# Shaping a nanobody around a proline on a Rieske protein

A proline sits in a surface loop of a bacterial Rieske domain-containing protein, just past a short helix that ends in an aspartate. Its rigid, nonpolar ring is the landmark of the site that our nanobody binder is designed to cover.

Target sequence: MNEYPRRDFLKLTSQALLAASGFLGLGGLLHYLNFSTQPQPQTRFDLGPAADFPVGSRTLLPDVPALLVHGESGFSALSLVCPHLGCTIEHSSGDGLTCPCHGSSFDADGMVQRGPAKQSLRSLRVEVTGDDQLHLFLS

Starting nanobody: EVQLVESGGGLVQPGGSLTLSCAASGFTVSGYGMAWYRQAPGKKRELVAFIISNGNTNYMDSVKGRFTISRDNAKNSVYLQMNSLRAEDTAVYYCAAGLRGRPSQSWGQGTLVTVSS

Co-folded model of the target and the binder:
């Protein structure tokens, strides 16, 4: 049987509800943070023999996503993740690149030409191994 | 010794067709990336088409839908079928091979294609 006055009962139940709400809010936040934890993303991509990609080639790599370029000074790559909001640039139009989401445009070297993006496409590191294999690194 | 010999060039009218051939010796074409380049007078050499070691093909925008690269392993040869030729396709065409463990591509001597009325 409850021995407390009616005012003390309401105070106790109100405190319990606030504590439960705080606990549920904290639990939701912790669950969100745990749910947001993901496996380390793939940071190296094996592209096969470097000899497959002749000088002057520009090859879309949709799985990265990236554009692999074999220029006169060697290999390079551009991220096809648009710096505005992270949309994937899926198509190359001639030498230029256009983001499909909001129409940002970039030149052949990934330099921003028209917004809303304010930054150029990120350059990605490419290495040729001793056994003539290309490795592309996201970081 | 690696050798690439281009043939099949000539004079053709706009809208015409030619097939270029590249005969390889000193290696087998089946396991390597093979490419066609072209160089017009006063211009830089540009990549036209390539076929990678697994058989996938790639074309520069200016020739997509008009040119086809192929490989015939039995003849150790690479071909470039050129259709709907235009004046701007006039150039010396070069075959190139990407040979593993080499610092640069091996090149042929070239074959001249002239597209003119």

Every structure and binding change here is a computational prediction, not a laboratory observation. Residues are numbered sequentially along each chain, without an antibody numbering scheme.

At the start, the binder's Ala35, Tyr37, Leu47, Phe50 and Gln105 gather around that proline, target Pro54. Binder Ile52 rests against target Asp52, which also forms hydrogen bonds with binder Ser53. Each round makes substitutions in the binding loops (CDR1, CDR2 and CDR3) of the baseline, the best design so far.

## Round 1

Problem: What is the expected binding outcome of Ile52→Asn, Gly101→Arg and Gln105→Phe?

Solution: Probably diminished binding, so the baseline stays. Originally, Ile52 meets target Asp52, Gly101 grazes target Asp132 and Gln105 lies against the proline. The variant cannot be placed reliably on the target, so its contacts cannot tell us which substitution is responsible.

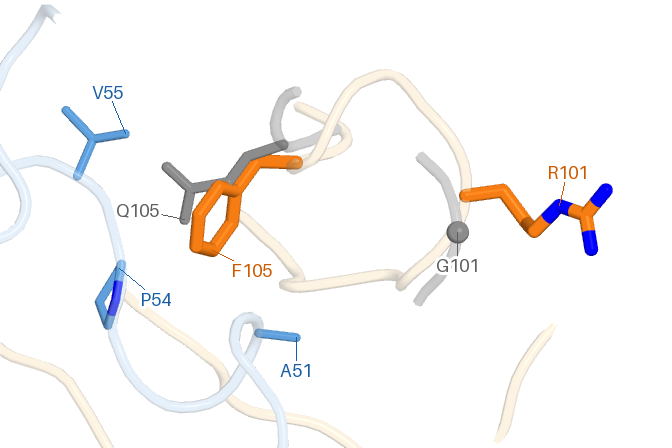
Gln105→Phe and Gly101→Arg near target Ala51, Pro54 and Val55, with old side chains in gray, new ones in orange and target residues in blue. In every panel, a dashed line is a polar contact in that particular model; the discussion ignores those that don't recur across predictions.

## Round 2

Problem: Do Gly33→Ile, Ala35→Met and Gly98→Trp favour binding or disfavour it?

Solution: They strongly disfavour it in the prediction and are dropped. In the baseline, the glycines skim the target helix around Ala51, while Ala35 touches target Pro54. No dependable pose emerges for the variant, perhaps because these close approaches cannot take so much extra bulk.

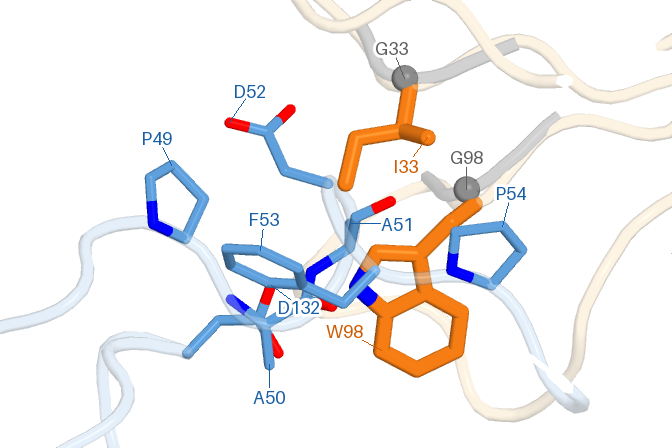
Gly98→Trp and Gly33→Ile, overlaid on the baseline pose beside target Ala51, Asp52 and Pro54.

## Round 3

Problem: Do Gly33→Leu, Gly98→Leu and Gln105→Leu hurt binding?

Solution: Yes, predicted binding falls sharply, and the baseline holds. Leucines replace the glycines facing target Ala51 and the glutamine on target Pro54, leaving the binder's placement uncertain. As in round 2, crowding beside the helix is a plausible cause.

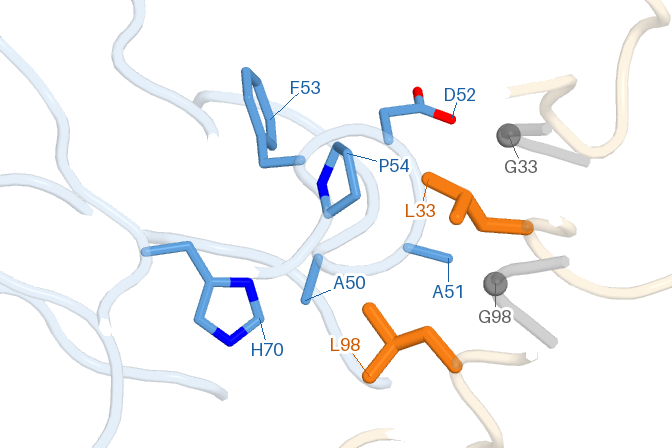
Gly33→Leu and Gly98→Leu with target Ala51, Asp52, Phe53 and Pro54.

## Round 4

Problem: What should we expect from Gly33→Ala, Ile52→Asn and Asn54→Ser?

Solution: Probably improved binding, and this becomes the baseline. Ala33 settles against target Asp52, which glycine only brushed, suggesting that a methyl group fits the gap. Asn52 keeps the contact with that aspartate and offers its charge a more polar neighbour. Binder position 54 makes no lasting contact before or after.

The gain comes although Tyr37 loses its packing with target Val55, and Arg100 with target Asp132. No single substitution can claim the credit.

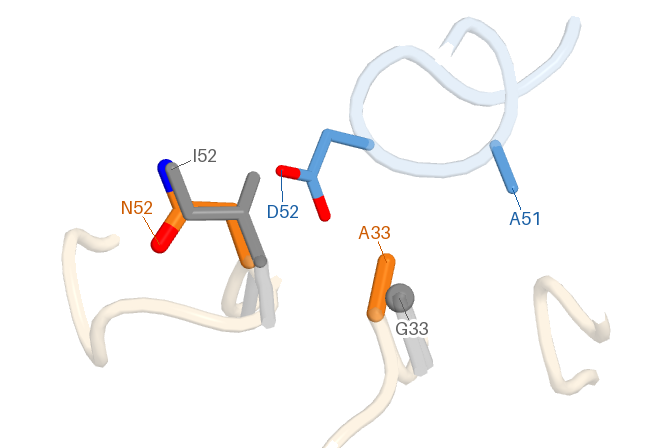
Gly33→Ala and Ile52→Asn beside target Ala51 and Asp52.

## Round 5

Problem: Do Gly31→Lys and Asn56→Ile work for binding or against it?

Solution: For it, by prediction, and both are carried forward. Neither position touches the target consistently, before or after. Elsewhere, binder Lys44 gains a salt bridge to target Glu72, while binder Asp61 lets go of target His91 and Gly94. The contacts offer no direct explanation for the improvement.

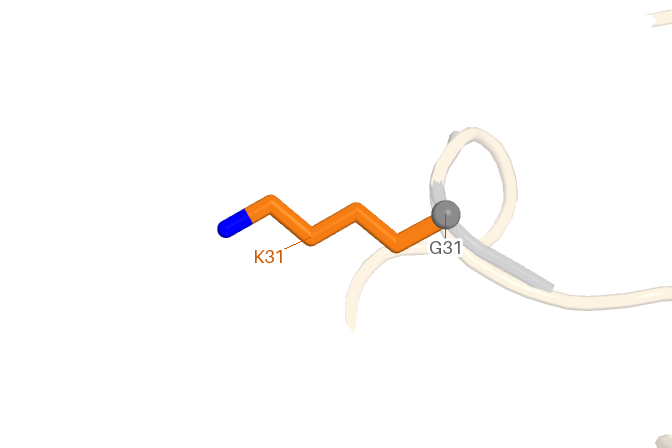
Gly31→Lys, with no target residue close enough to draw.

## Round 6

Problem: Do Gly98→Ile, Arg100→Thr and Gln105→Phe weaken binding?

Solution: Yes, modelled binding is much weaker, so the baseline stands. There, Gly98 lightly touches target Ala51, Arg100 leans on target Pro49, and Gln105 grazes target Pro54 and Val55. The variant has no trustworthy pose. Isoleucine branches close to the backbone and may fit poorly beside the helix, though the other substitutions could matter as much.

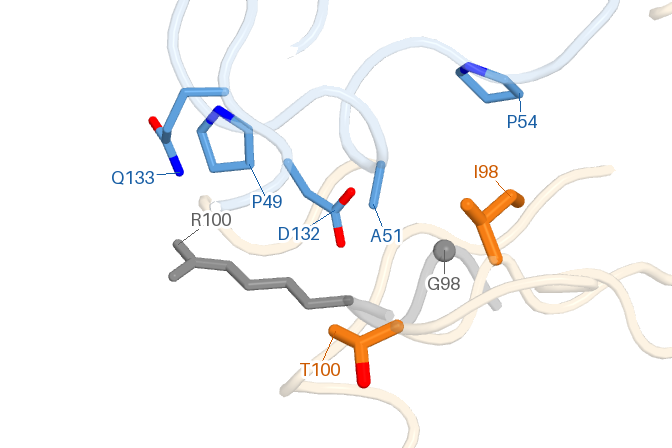
Gly98→Ile and Arg100→Thr among target Pro49, Ala51, Pro54 and Asp132.

## Round 7

Problem: How is binding expected to respond to Ser53→Ile, Asn58→Tyr and Arg100→Leu?

Solution: It probably drops steeply, and none is kept. Ser53 hydrogen-bonds to target Asp52 through its backbone and its hydroxyl, and isoleucine has no hydroxyl to offer. Asn58's light touch on target Arg58 and Arg100's contact with target Pro49 are also at stake. With the new pose unresolved, the missing hydroxyl is only a suspect.

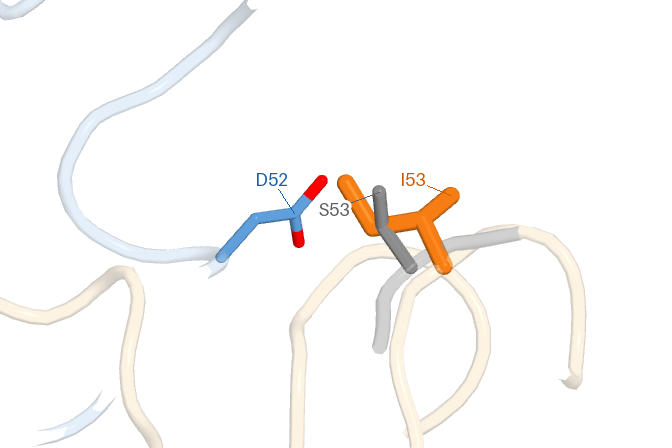
Ser53→Ile, overlaid on the baseline pose next to target Asp52.

## Round 8

Problem: Do Asn52→His, Ser53→Thr and Gly98→Asn favour binding or disfavour it?

Solution: They are predicted to disfavour it heavily, leaving the baseline unchanged. His52 adds a hydrogen bond to target Asp52, and Asn98 sits more firmly on target Ala51 than glycine does. Thr53, however, hardly reaches the aspartate, and serine's hydrogen bonds are gone. That loss may outweigh the new contacts.

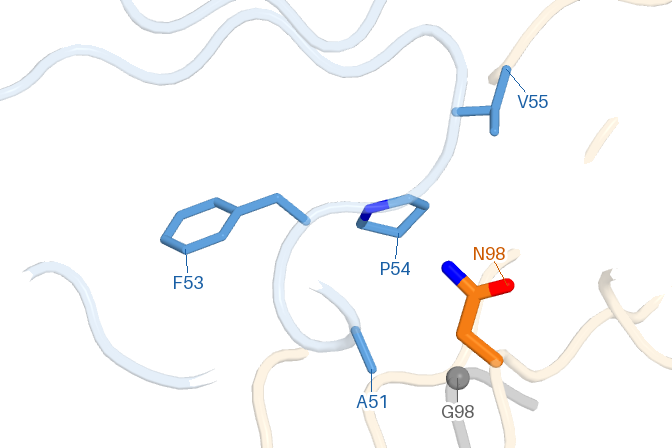
Gly98→Asn with target Ala51, Phe53, Pro54 and Val55.

## Round 9

Problem: Do Phe50→Trp, Gly98→Asn and Pro103→Asp hurt binding?

Solution: No, they are predicted to help, and all join the baseline. Trp50 covers target Pro54 and Ser57 as phenylalanine did, with a broader ring. Asn98 turns glycine's faint touch into packing against target Ala51 and Pro54, plus a hydrogen bond to the Ala51 backbone. Position 103 stays out of steady contact, while Lys44's salt bridge and Arg100's contact with target Pro49 disappear.

So position 98 can accept a side chain, perhaps when it satisfies the nearby backbone. Asn98 also appears in round 8, a reminder that its companions matter.

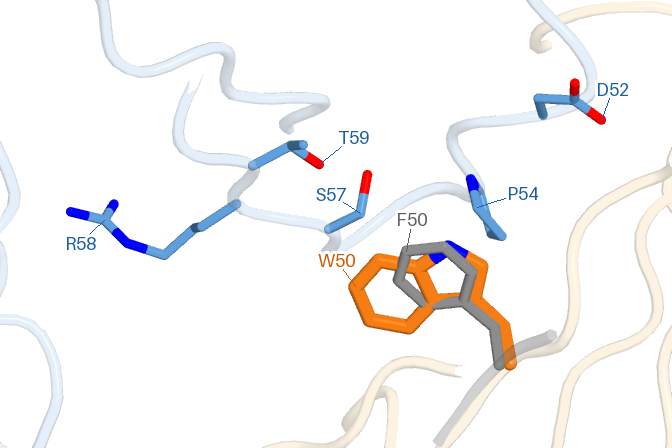
Phe50→Trp beside target Asp52, Pro54 and Ser57.

## Round 10

Problem: What is the expected outcome of Ala35→Leu, Asn52→Ser and Ser53→Thr?

Solution: Probably diminished binding, so the baseline remains. Leu35 still meets target Pro54, Ser52 still meets target Asp52, and this time Thr53 preserves the hydrogen bonds to it. Trp50 even gains a bond to the aspartate's backbone, and Lys44's salt bridge returns.

Yet binder Ala33, Tyr37 and Asn98 lose their packing against target Asp52, Val55 and Pro54, respectively. The larger residues at 35 and 53 may be nudging their neighbours away.

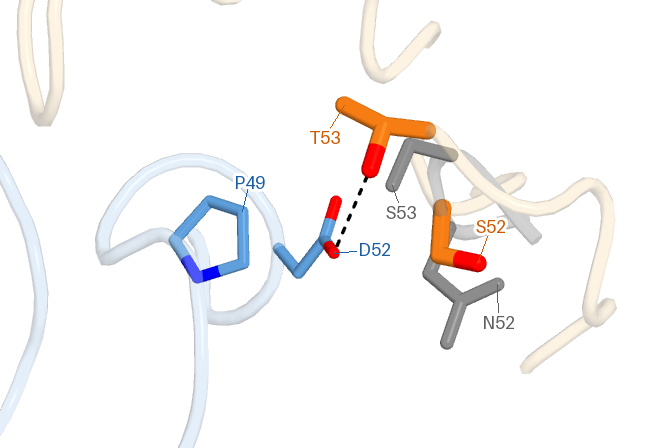
Ser53→Thr and Asn52→Ser near target Pro49 and Asp52.

## Round 11

Problem: Do Ala33→Leu, Trp50→Val and Gly101→His help binding or hinder it?

Solution: They greatly hinder computed binding and are discarded. In the baseline, Ala33 fits against target Asp52, Trp50 covers target Pro54 and Ser57, and Gly101's backbone hydrogen-bonds to target Asp132. No convincing arrangement is found for the variant. Enlarging the small residues while shrinking the large one plausibly spoils the match in shape.

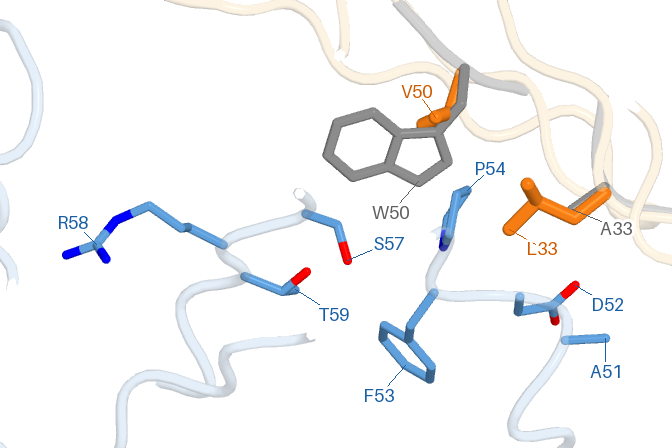
Trp50→Val and Ala33→Leu, overlaid on the baseline pose with target Asp52, Pro54 and Ser57.

## Round 12

Problem: Do Leu99→Phe and Arg102→Thr harm binding?

Solution: No, predicted binding improves, giving a new baseline. Phe99 brushes target Ala51 and Asp132, where leucine had no stable contact. Thr102 grazes target Val128 and Asp132, whereas arginine grazed Val55, His70 and Val128.

The firmer gains lie elsewhere. Arg100 hydrogen-bonds to the backbone of target Gly130 and rests on Asp132, and Trp50 bonds to the backbone of target Asp52. The substitutions may act indirectly, by changing how CDR3 sits.

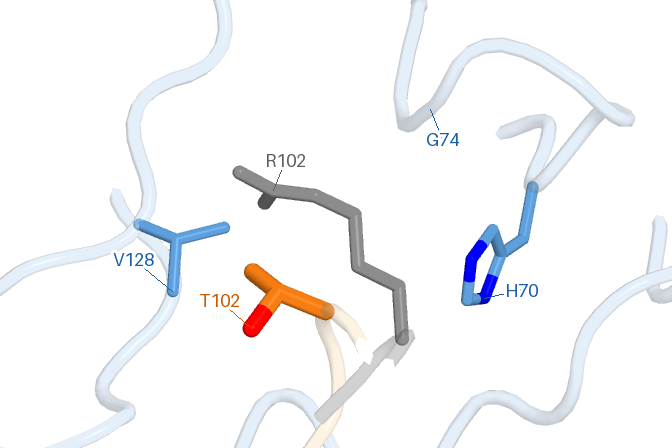
Arg102→Thr near target His70, Gly74 and Val128.

## Round 13

Problem: What should Asn52→Asp, Arg100→Asn and Thr102→Ser do to binding?

Solution: Probably diminish it greatly, so they are left behind. The binder shifts, and all three positions disengage: 52 from target Asp52, 100 from target Gly130 and Asp132, and 102 from target Val128 and Asp132. Binder Ala33 and Ala35 lose their packing too. Charge is a likely factor, since the variant puts a carboxylate beside one target aspartate and removes a positive charge from beside another.

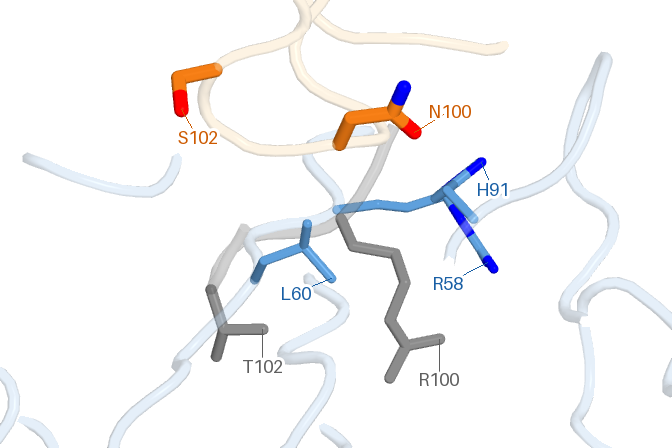
Arg100→Asn and Thr102→Ser, with the old binder overlaid on the new pose near target Arg58, Leu60 and His91.

## Round 14

Problem: Do Ala33→Gly, Asn98→Pro and Thr102→Arg favour binding or disfavour it?

Solution: The prediction is strongly unfavourable, and the baseline holds. Without its methyl, position 33 merely skims target Ala51 and Asp52. Pro98 cannot donate asparagine's hydrogen bond and only brushes target Ala51 and Pro54. Arg102 gives up threonine's light contacts, and the hydrogen bonds to target Gly130 and His91 vanish. The interface seems to loosen in several places at once.

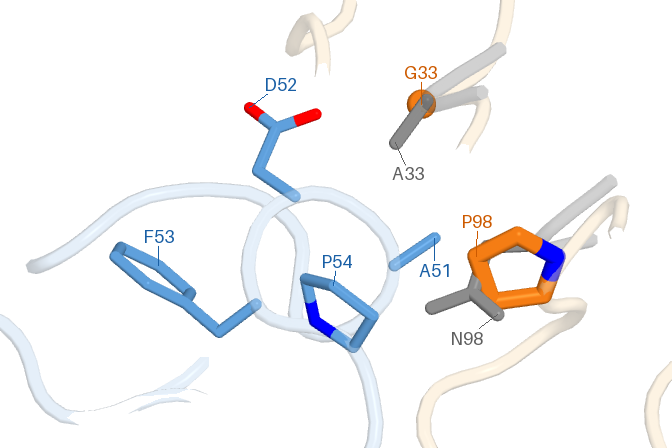
Asn98→Pro and Ala33→Gly along target Ala51, Asp52, Phe53 and Pro54.

## Round 15

Problem: Do Trp50→Leu and Thr102→Met hurt binding?

Solution: Yes, severely in the model, and neither is adopted. Leu50 still touches target Pro54 but loses Ser57 and the hydrogen bond to the Asp52 backbone. Met102 drops threonine's light contacts, Arg100 leaves target Gly130 and Asp132, and Ala35 comes off the proline. New contacts with target Arg58 and Gly94 evidently do not compensate. Hydrophobicity alone may not be enough at position 50.

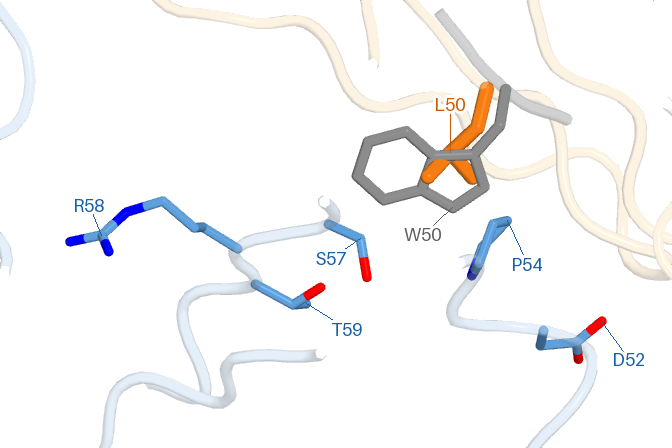
Trp50→Leu beside target Asp52, Pro54, Ser57 and Arg58.

## Round 16

Problem: What is the expected binding outcome of Ala33→Lys and Phe99→Tyr?

Solution: Probably much weaker binding, so the baseline stays. Ala33 nestles against target Asp52, while Phe99 lightly touches target Ala51 and Asp132. Lysine could in principle pair with an aspartate, but the variant yields no reliable pose. Its length may be the trouble, consistent with isoleucine and leucine at 33, although tyrosine's part cannot be separated out.

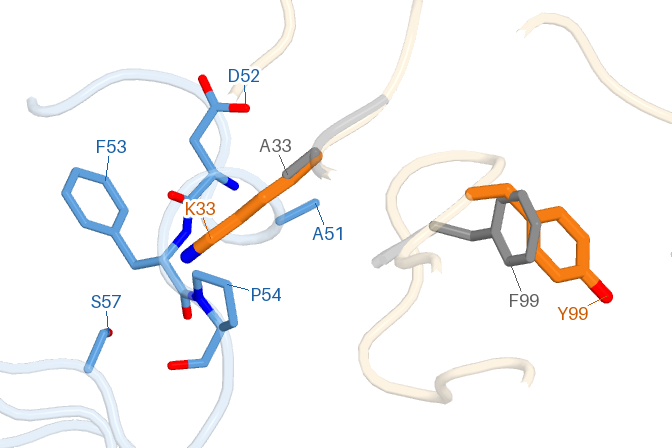
Ala33→Lys and Phe99→Tyr, overlaid on the baseline pose with target Ala51, Asp52 and Pro54.

## The final design

The best design is the baseline from round 12, which also carries the substitutions of rounds 4, 5 and 9. It is predicted to bind far better than the starting nanobody, and its interface is modelled with confidence.

Final nanobody: EVQLVESGGGLVQPGGSLTLSCAASGFTVSKYAMAWYRQAPGKKRELVAWINSSGITNYMDSVKGRFTISRDNAKNSVYLQMNSLRAEDTAVYYCAANFRGTDSQSWGQGTLVTVSS

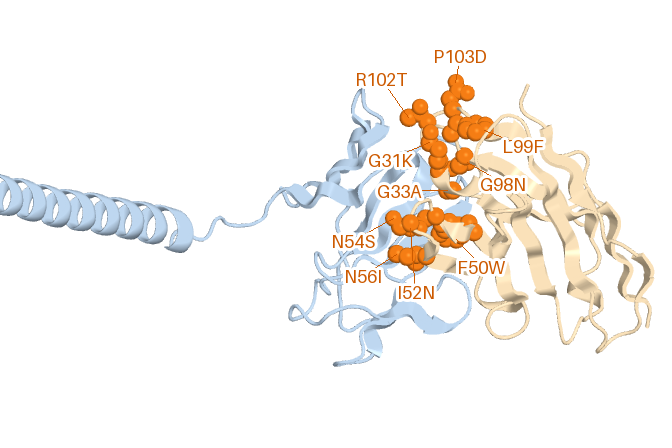
The whole final complex, with the target in pale blue, the binder in pale orange and the side chains that differ from the start as orange spheres.

## What this target wants

The predictions favour a close-fitting cradle for target Pro54 and its loop: a small Ala35, the framework's Tyr37 and Leu47, and a broad aromatic at 50, where tryptophan can also donate a hydrogen bond. At binder position 98, asparagine both touches the proline and bonds to the backbone of target Ala51.

Around target Asp52, they favour compact, uncharged partners: alanine at 33, asparagine at 52 and a hydrogen-bonding serine at 53. Further out, binder Arg100 engages target Gly130 and Asp132, and Gly101's backbone bonds to target His70 and Asp132. The framework's Lys44 and Asp61 reach target Glu72 and His91, though those contacts come and go.

Because substitutions always arrive in groups, the warnings are inferences. The predictions argue against anything bulky at 33 or 35, large hydrophobic residues or proline at 98, and smaller aliphatic residues at 50. They also discourage placing a negative charge at 52, replacing Ser53 or giving up Arg100.